Mutating a nanobody against a putative transcriptional regulator from Methanoregula

The surface covered by this nanobody consists of helical stretches and adjoining loops of a putative transcriptional regulator from Methanoregula. It mixes lysines and an aspartate with nonpolar and small polar side chains.

Target sequence: MREEEIFGRMLQEERKAKNISQEKLAKLAGLDRTFISLIENGKRSPTFSTILKICSSLDIAPSELFSIYEKKDPDYRIRKGGKQ

Starting nanobody: QVQLQESGGGLVQPGGSLRLSCAASGRTSSIMVMGWFRQAPGKGREFVASINPIEGRTDYTDSVKGRFTISRDNAKNTMYLQMNNLKPEDTATYYCARIRGWSGPFEVEDAIHWGQGTQVTVSS

Predicted complex (target, then binder):
């Protein structure tokens, strides 16, 4: 799915910006490295629980992570009346 | 910003007990993993114990398992390390830390905020 590809690329960029390997992120989050790789390649959709574990491991607020996602998804404007 | 203040250190005989406290203040989050590291004279800091506030999961370095217990009082925003059956090798400065991550054990580089440290000396 296009959204999974955008999210996965965003996650990879944020992880690399913090100089954290897929293996280190997986260890911190209590997840498998292969699972991190699948998410980053857009092949797996993370659960809410997985997103929280990843955010804590990258030291990034979930609200901030989704703000970054919204900036990278050019079609993400259907929430004009919603909270930002 | 997060401020961490340790207390409860001191001098104790081998086999004795101490309870360390870490009070957190400032910008805190209910999802922060908190823990203890220690630094013996002439050595680097090493992980001792951590507690995950969401799942209540605790993790310990092997040398303290069965002797040390980490716990948390959410109402006081305070973390504790109960240290029993203390040994001379437990002598160190103990640091409270906020730790990035979800599951331990952790490494020194995983800590992103540190307290000032409290000295624990185990000696005859």
């Amino acid at each position: 799915m296009r959204e999974e590809e955008i999210f996965g690329r965003m996650l990879q960029e944020e992880r690399k910006a913090k100089n954290i390997s897929q293996e280190k992120l997986a260890k911190l989050a209590g997840l498998d490295r292969t699972f991190i790789s699948l998410i980053e390649n857009g092949k797996r959709s993370p659960t809410f629980s997985t997103i929280l574990k990843i955010c804590s491991s990258l030291d990034i607020a979930p609200s901030e992570l989704f703000s970054i996602y919204e900036k990278k998804d050019p079609d993400y404007r259907i929430r004009k009346g919603g909270k930002q | 910003q997060v401020q961490l203040q340790e207390s409860g250190g001191g001098l104790v005989q081998p086999g004795g007990s101490l309870r360390l406290s870490c009070a957190a203040s400032g910008r805190t989050s209910s999802i922060m993993v908190m823990g203890w590291f220690r630094q013996a004279p002439g050595k680097g800091r090493e992980f001792v114990a951590s507690i995950n506030p969401i799942e209540g999961r605790t993790d310990y370095t092997d040398s303290v398992k069965g002797r040390f217990t980490i716990s948390r009082d959410n109402a006081k925003n305070t973390m504790y390390l109960q240290m029993n059956n203390l040994k001379p090798e437990d002598t160190a400065t103990y640091y409270c830390a906020r730790i990035r991550g979800w599951s331990g054990p952790f490494e020194v580089e995983d800590a992103i905020h540190w307290g000032q440290g409290t000295q624990v000396t185990v000696s005859s």

Numbering runs sequentially along each chain, without an antibody scheme. The site included target Lys24, Lys27, Leu28, Ala29, Leu52, Lys53, Ser56 and Ser57 in helices, and Ile20, Gly30 and Asp59 in loops. The nanobody met it through CDR3, its third binding loop. Each step mutated the parent sequence, meaning the best design up to that point, and was compared with it. All structures and binding effects here are computational estimates that only experiments could confirm.

1. Ser103→Val changed a CDR3 residue whose backbone hydrogen-bonded to that of target Leu28. The variant was a better predicted binder and became the parent sequence. Valine kept the hydrogen bond and also rested against target Gly30. Because glycine leaves its backbone exposed, a compact nonpolar side chain could probably cover it without crowding.

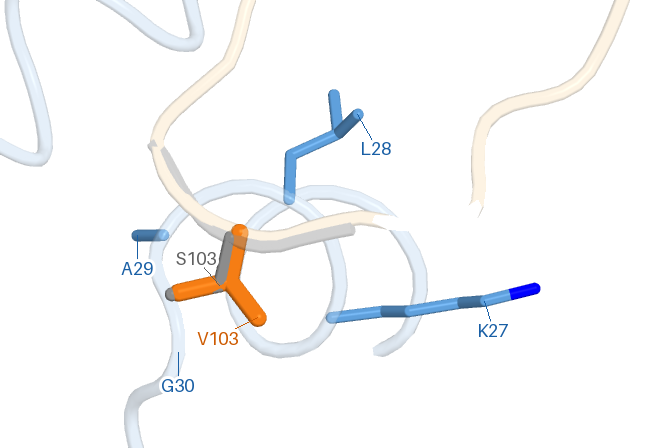
Ser103→Val beside target Lys27, Leu28, Ala29 and Gly30, with the old side chain gray, the new one orange and target residues blue. Throughout, dashed lines are the polar contacts of just the one model drawn; some don't hold up in repeat predictions, and the text doesn't count them.

2. Arg100→Tyr replaced a CDR3 arginine that lightly brushed target Ile20, Leu28, Ser56, Ser57 and Asp59. Computed binding went down sharply, and the mutation was dropped. No reliable pose emerged. A flexible arginine may have fitted among these residues where a rigid ring could not, although losing the charge could also have mattered.

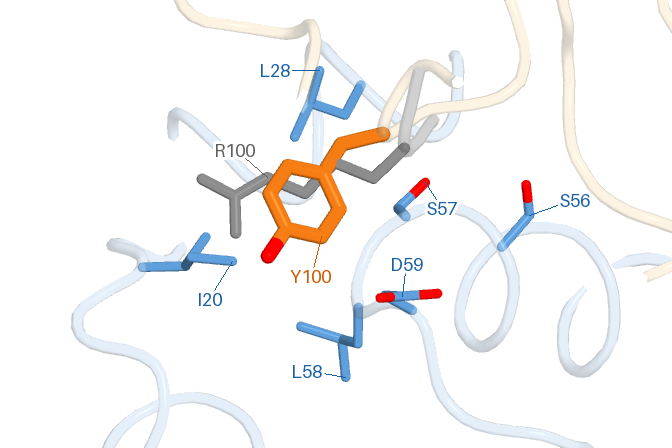
Arg100→Tyr with target Ile20, Leu28, Ser56, Ser57 and Asp59.

3. Glu55→Leu/Gly101→Phe altered a CDR2 residue that grazed target Lys53 and a CDR3 glycine whose backbone hydrogen-bonded to target Ser56, including to its backbone. The pair was predicted to bind far worse and was discarded. The complex could not be modelled with confidence. A phenyl ring could plausibly obstruct such a close backbone approach, but this step did not separate the mutations.

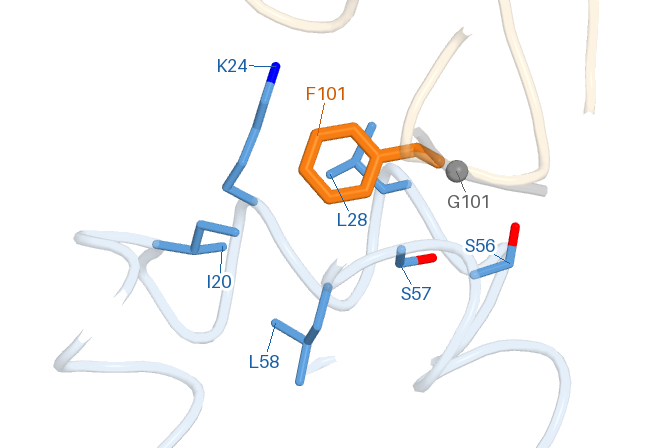
Gly101→Phe laid onto the parent's pose, near target Lys24, Leu28, Ser56 and Ser57.

4. Pro105→Trp/Ile112→Arg changed two CDR3 residues, a proline that just reached target Lys27 and an isoleucine lying against target Asp59. The result was far inferior by the score, so the parent sequence stayed. Tryptophan only skimmed target Lys27, and arginine touched target Asp59 without forming a salt bridge. Binder Val103 left target Gly30, while binder Arg100 came near the like charge of target Lys24. The loop seems to have shifted, though either mutation could have been responsible.

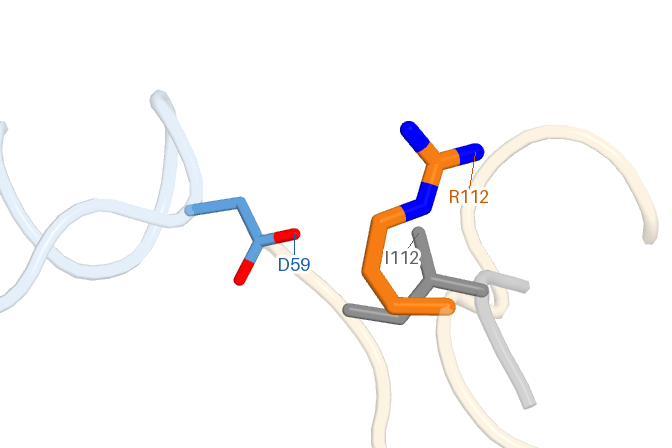
Ile112→Arg beside target Asp59.

5. Met32→Ile was made in CDR1, where methionine had no stable contact with the target. Computed binding was essentially unchanged, and the mutation was not kept. Isoleucine made no lasting contact either, consistent with a mild exchange of nonpolar residues outside the interface.

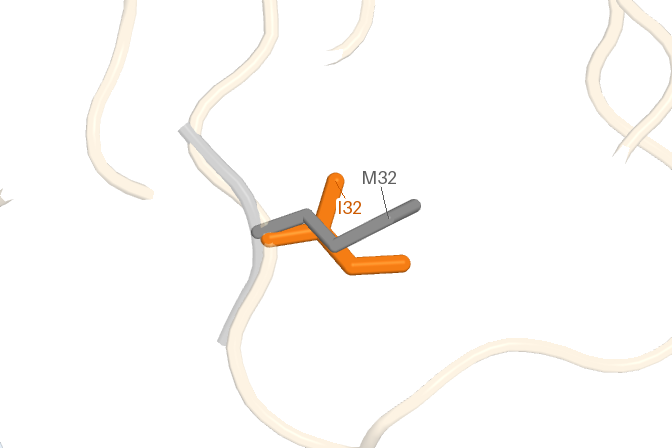
Met32→Ile, with no target residue close enough to be drawn.

6. Ile99→Val shortened a CDR3 side chain that did not consistently touch the target. The variant was about as good a predicted binder as the parent sequence, which was retained. Valine also stayed clear of the target, so the missing methylene group apparently mattered little.

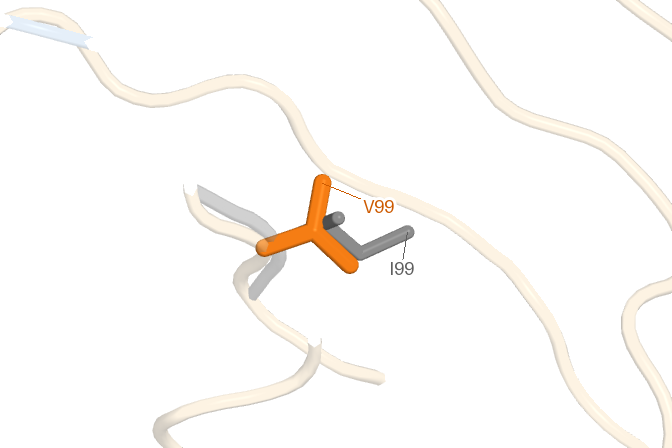
Ile99→Val, with no target residue within drawing range.

7. Ile112→Met exchanged the CDR3 residue that lay against target Asp59. This was predicted to improve binding and was carried forward. Methionine preserved that contact, and binder Ile31 in CDR1 now reached target Pro62. The unbranched, more flexible side chain may have let the nanobody settle more comfortably, although its own contacts revealed no clear advantage.

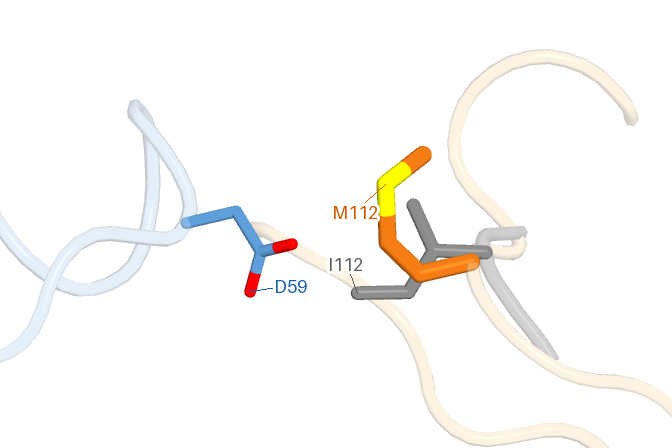
Ile112→Met next to target Asp59.

8. Glu107→Leu/Glu109→Met removed two negative charges from CDR3. Glu107 had formed salt bridges with target Lys24 and Lys27, and Glu109 with target Lys24. The variant was a much poorer predicted binder and was set aside. It had no dependable pose. Nonpolar side chains cannot pair with lysine's charge, which probably explained the loss, but the share of each glutamate remained unknown.

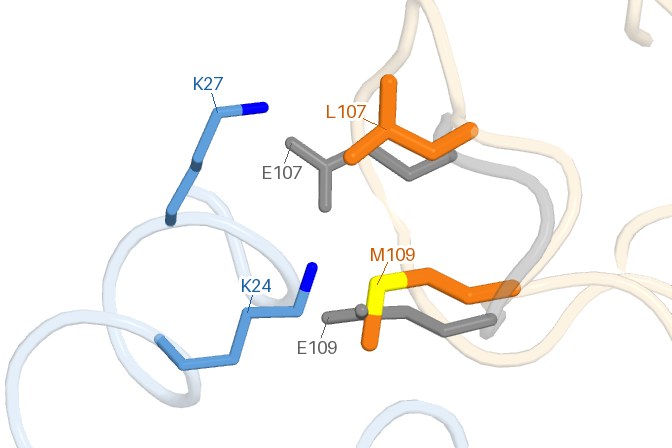
Glu107→Leu/Glu109→Met with target Lys24 and Lys27.

9. Met32→Ile/Pro53→Phe combined mutations in CDR1 and CDR2, at positions where neither residue steadily touched the target. Computed binding went up, and both entered the parent sequence. Ile32 now rested on target Ser56, whereas Phe53 made no stable target contact. Binder Ile31 lost target Pro62, and binder Trp102 lost target Leu52. Since Met32→Ile alone had been neutral in an earlier parent, phenylalanine may have helped position CDR1, but it was never tested separately.

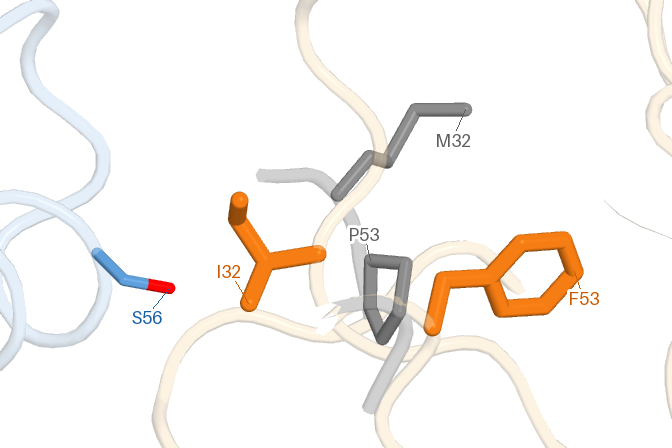
Met32→Ile/Pro53→Phe with target Ser56.

10. Asp110→Gln neutralized a CDR3 residue that formed a salt bridge with target Lys24. The mutation was predicted to impair binding severely and was rejected. Glutamine lay against target Leu28 instead. Binder Arg100 and Phe106 both lost their hold on that leucine, and binder Glu109 lost its bridge to target Lys24. The aspartate thus appeared to organize its neighbors as well as supplying a charge.

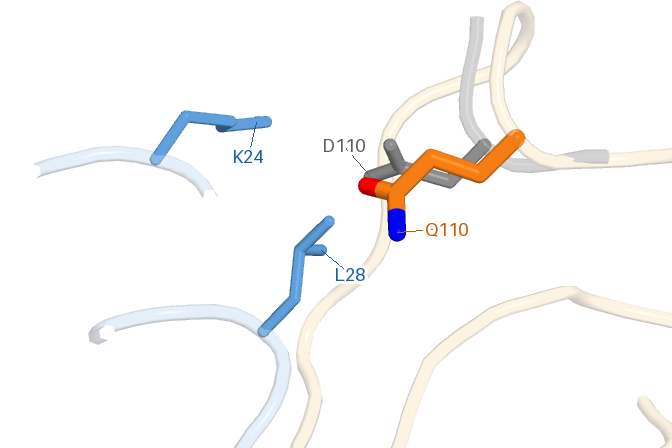
Asp110→Gln near target Lys24 and Leu28.

11. Phe106→Thr put a small polar residue in place of a CDR3 ring that leaned on target Leu28. The variant was predicted to bind worse, and phenylalanine stayed. Threonine had no steady target contact, binder Trp102 slipped off target Ser56, and binder Glu107 lost its bridge to target Lys24. Threonine was probably too short to cover the leucine and brace the loop.

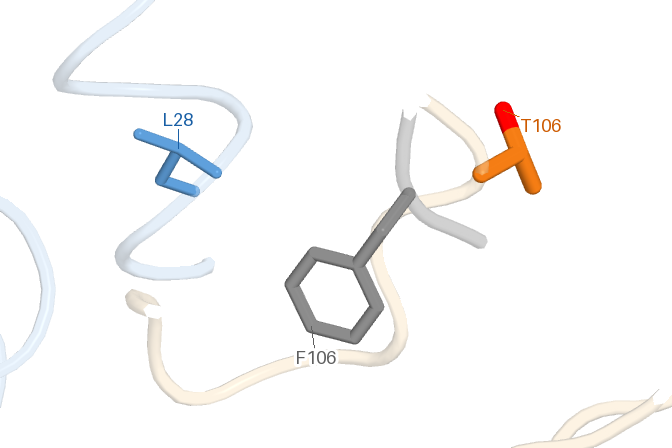
Phe106→Thr beside target Leu28.

12. Asp110→Tyr exchanged the CDR3 aspartate paired with target Lys24 for an aromatic residue. Computed binding fell steeply, leaving the parent sequence in place. Tyrosine settled against target Leu28, while binder Arg100 left that leucine, touched target Asp59 and approached the positive charge of target Lys18. Binder Trp102 regained target Leu52. As with glutamine, extra packing apparently could not make up for the salt bridge.

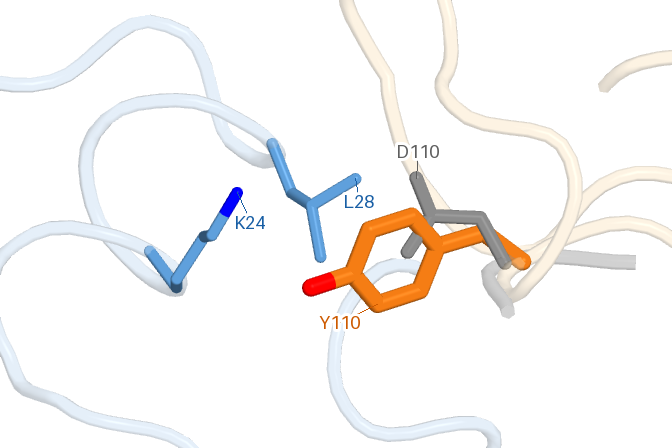
Asp110→Tyr with target Lys24 and Leu28.

13. Trp102→Phe reduced the size of a CDR3 ring that lay across target Ala29, Lys53 and Ser56, at a position whose backbone bonded to that of target Leu28. This design was inferior by the score and was not adopted. Phenylalanine kept those interactions except the one with target Ser56, which binder Ile32 also lost. The broader indole ring seemed better able to span this patch.

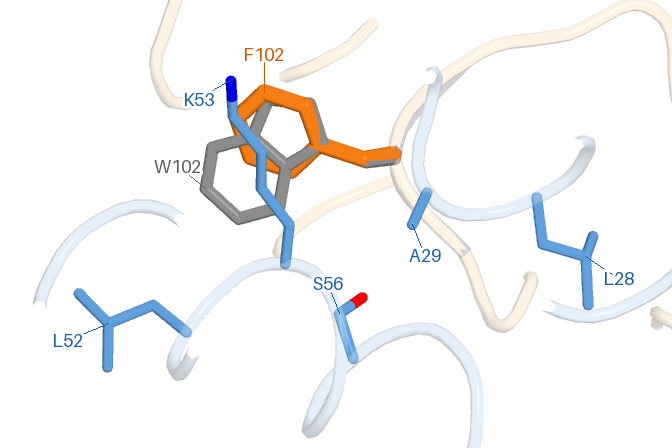
Trp102→Phe among target Leu28, Ala29, Leu52, Lys53 and Ser56.

14. Glu109→Asp/Asp110→Gly changed adjacent CDR3 residues, both salt-bridged to target Lys24. Together they were predicted to impair binding greatly, and neither was kept. Asp109 still paired with the lysine, but Gly110 made no stable target contact and binder Phe106 came away from target Leu28. Given steps 10 and 12, losing Asp110 was the likelier cause, although the shorter residue at 109 may have contributed.

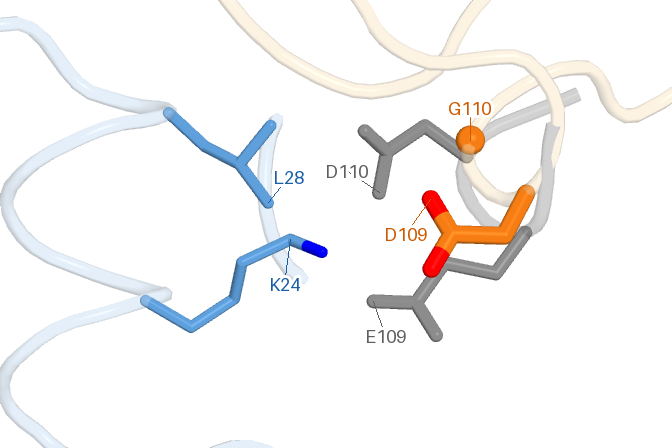
Glu109→Asp/Asp110→Gly near target Lys24 and Leu28.

15. Glu107→Asp shortened a CDR3 acid that, in this parent, paired with target Lys24. Predicted binding hardly moved, and glutamate was retained. Aspartate maintained the salt bridge, and binder Arg100 picked up a contact with target Ser57. The flexible lysine could presumably accommodate either length of acidic side chain.

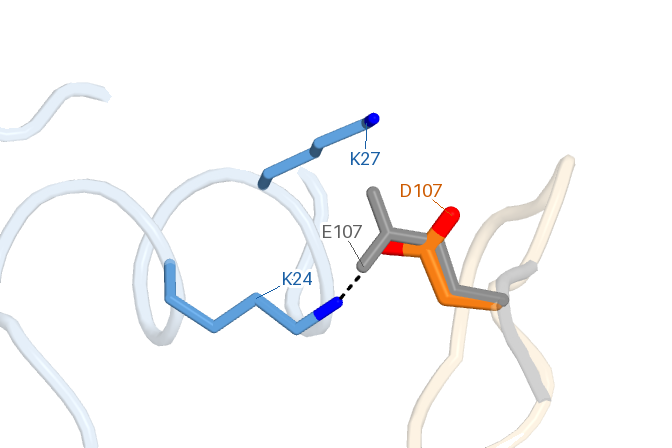
Glu107→Asp with target Lys24 and Lys27.

16. Glu55→Leu, this time alone, replaced the CDR2 residue in marginal contact with target Lys53. It gave a poorer predicted binder and was dropped. Leucine did not steadily touch the target, binder Ile32 and Trp102 lost target Ser56, and binder Val103 lost target Gly30. Even without a salt bridge, the glutamate's attraction to the lysine may have helped orient the nanobody.

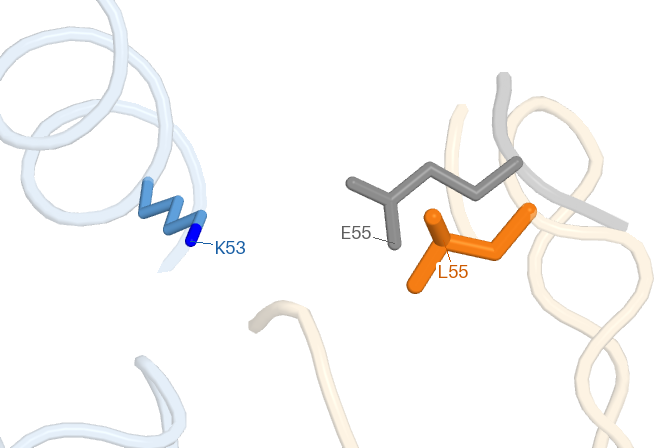
Glu55→Leu near target Lys53.

17. Gly101→Asn added a polar side chain where the CDR3 backbone hydrogen-bonded to target Ser56. The variant was predicted to bind much worse, so glycine remained. No trustworthy pose was found. The position may have had no room for a side chain, or may have needed a backbone shape that glycine adopts most easily.

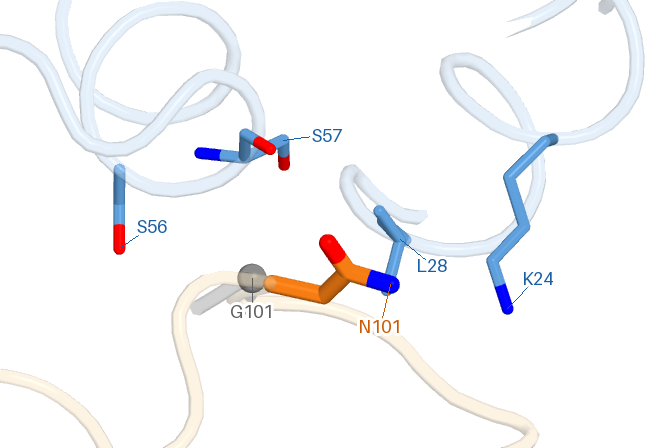
Gly101→Asn laid onto the parent's pose, with target Lys24, Leu28, Ser56 and Ser57.

18. Gly101→Ala added just a methyl group to the same glycine bonded to target Ser56. Computed binding dropped heavily, and the parent sequence stood. Alanine lost those hydrogen bonds and only grazed target Leu28. Binder Val103 lost target Leu28 and Gly30, and binder Phe106 also left the leucine. New contacts joined binder Arg27 to target Glu64, binder Ser30 to target Ala61, and binder Arg98 to the backbone of target Ser56. Even a methyl group seemed enough to displace the loop.

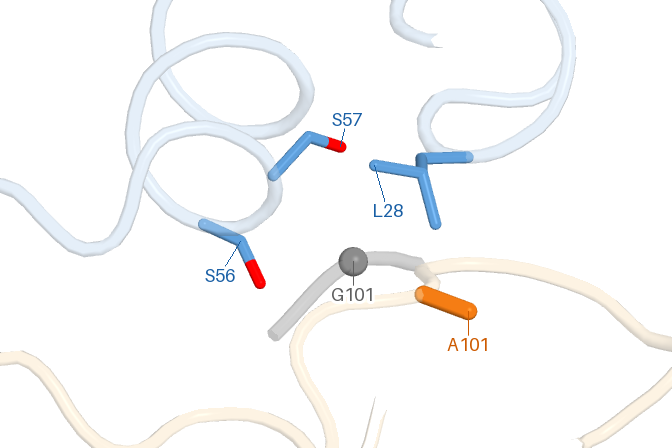
Gly101→Ala with target Leu28, Ser56 and Ser57.

The best design overall came from step 9 and carried Met32→Ile/Pro53→Phe/Ser103→Val/Ile112→Met. It was a far better predicted binder than the starting nanobody, and its interface was modelled with confidence.

Final nanobody: QVQLQESGGGLVQPGGSLRLSCAASGRTSSIIVMGWFRQAPGKGREFVASINFIEGRTDYTDSVKGRFTISRDNAKNTMYLQMNNLKPEDTATYYCARIRGWVGPFEVEDAMHWGQGTQVTVSS

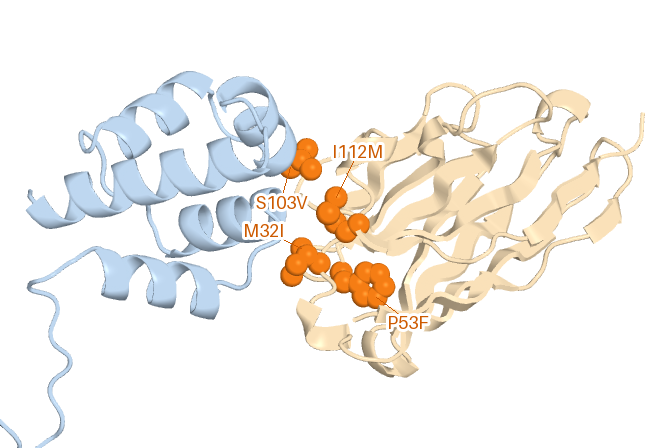
The whole final complex, with the target pale blue, the binder pale orange and side chains that differ from the start as orange spheres.

For this target, the predictions favor a CDR3 whose backbone lies close to the surface, with glycine at binder position 101 bonding to target Ser56 and the backbone at 102 and 103 bonding to target Leu28. Nonpolar side chains of suitable size surround this core: Trp102 over target Ala29, Lys53 and Ser56, Val103 over target Gly30, and Phe106 on target Leu28. Binder Arg100 lies along target Ile20 and Leu28, while binder Arg98 and Met112 meet target Asp59 through a salt bridge and packing, respectively.

Target Lys24 is best served in the models by acidic residues at binder positions 107, 109 and 110, with aspartate at 110 and either acid at 107. Outside CDR3, the predictions favor keeping binder Glu55 near target Lys53 and taking Ile32 and Phe53 as a pair. They argue against a side chain at 101, tyrosine at 100, smaller residues at 102 or 106, and trading the acidic cluster's charge for extra packing.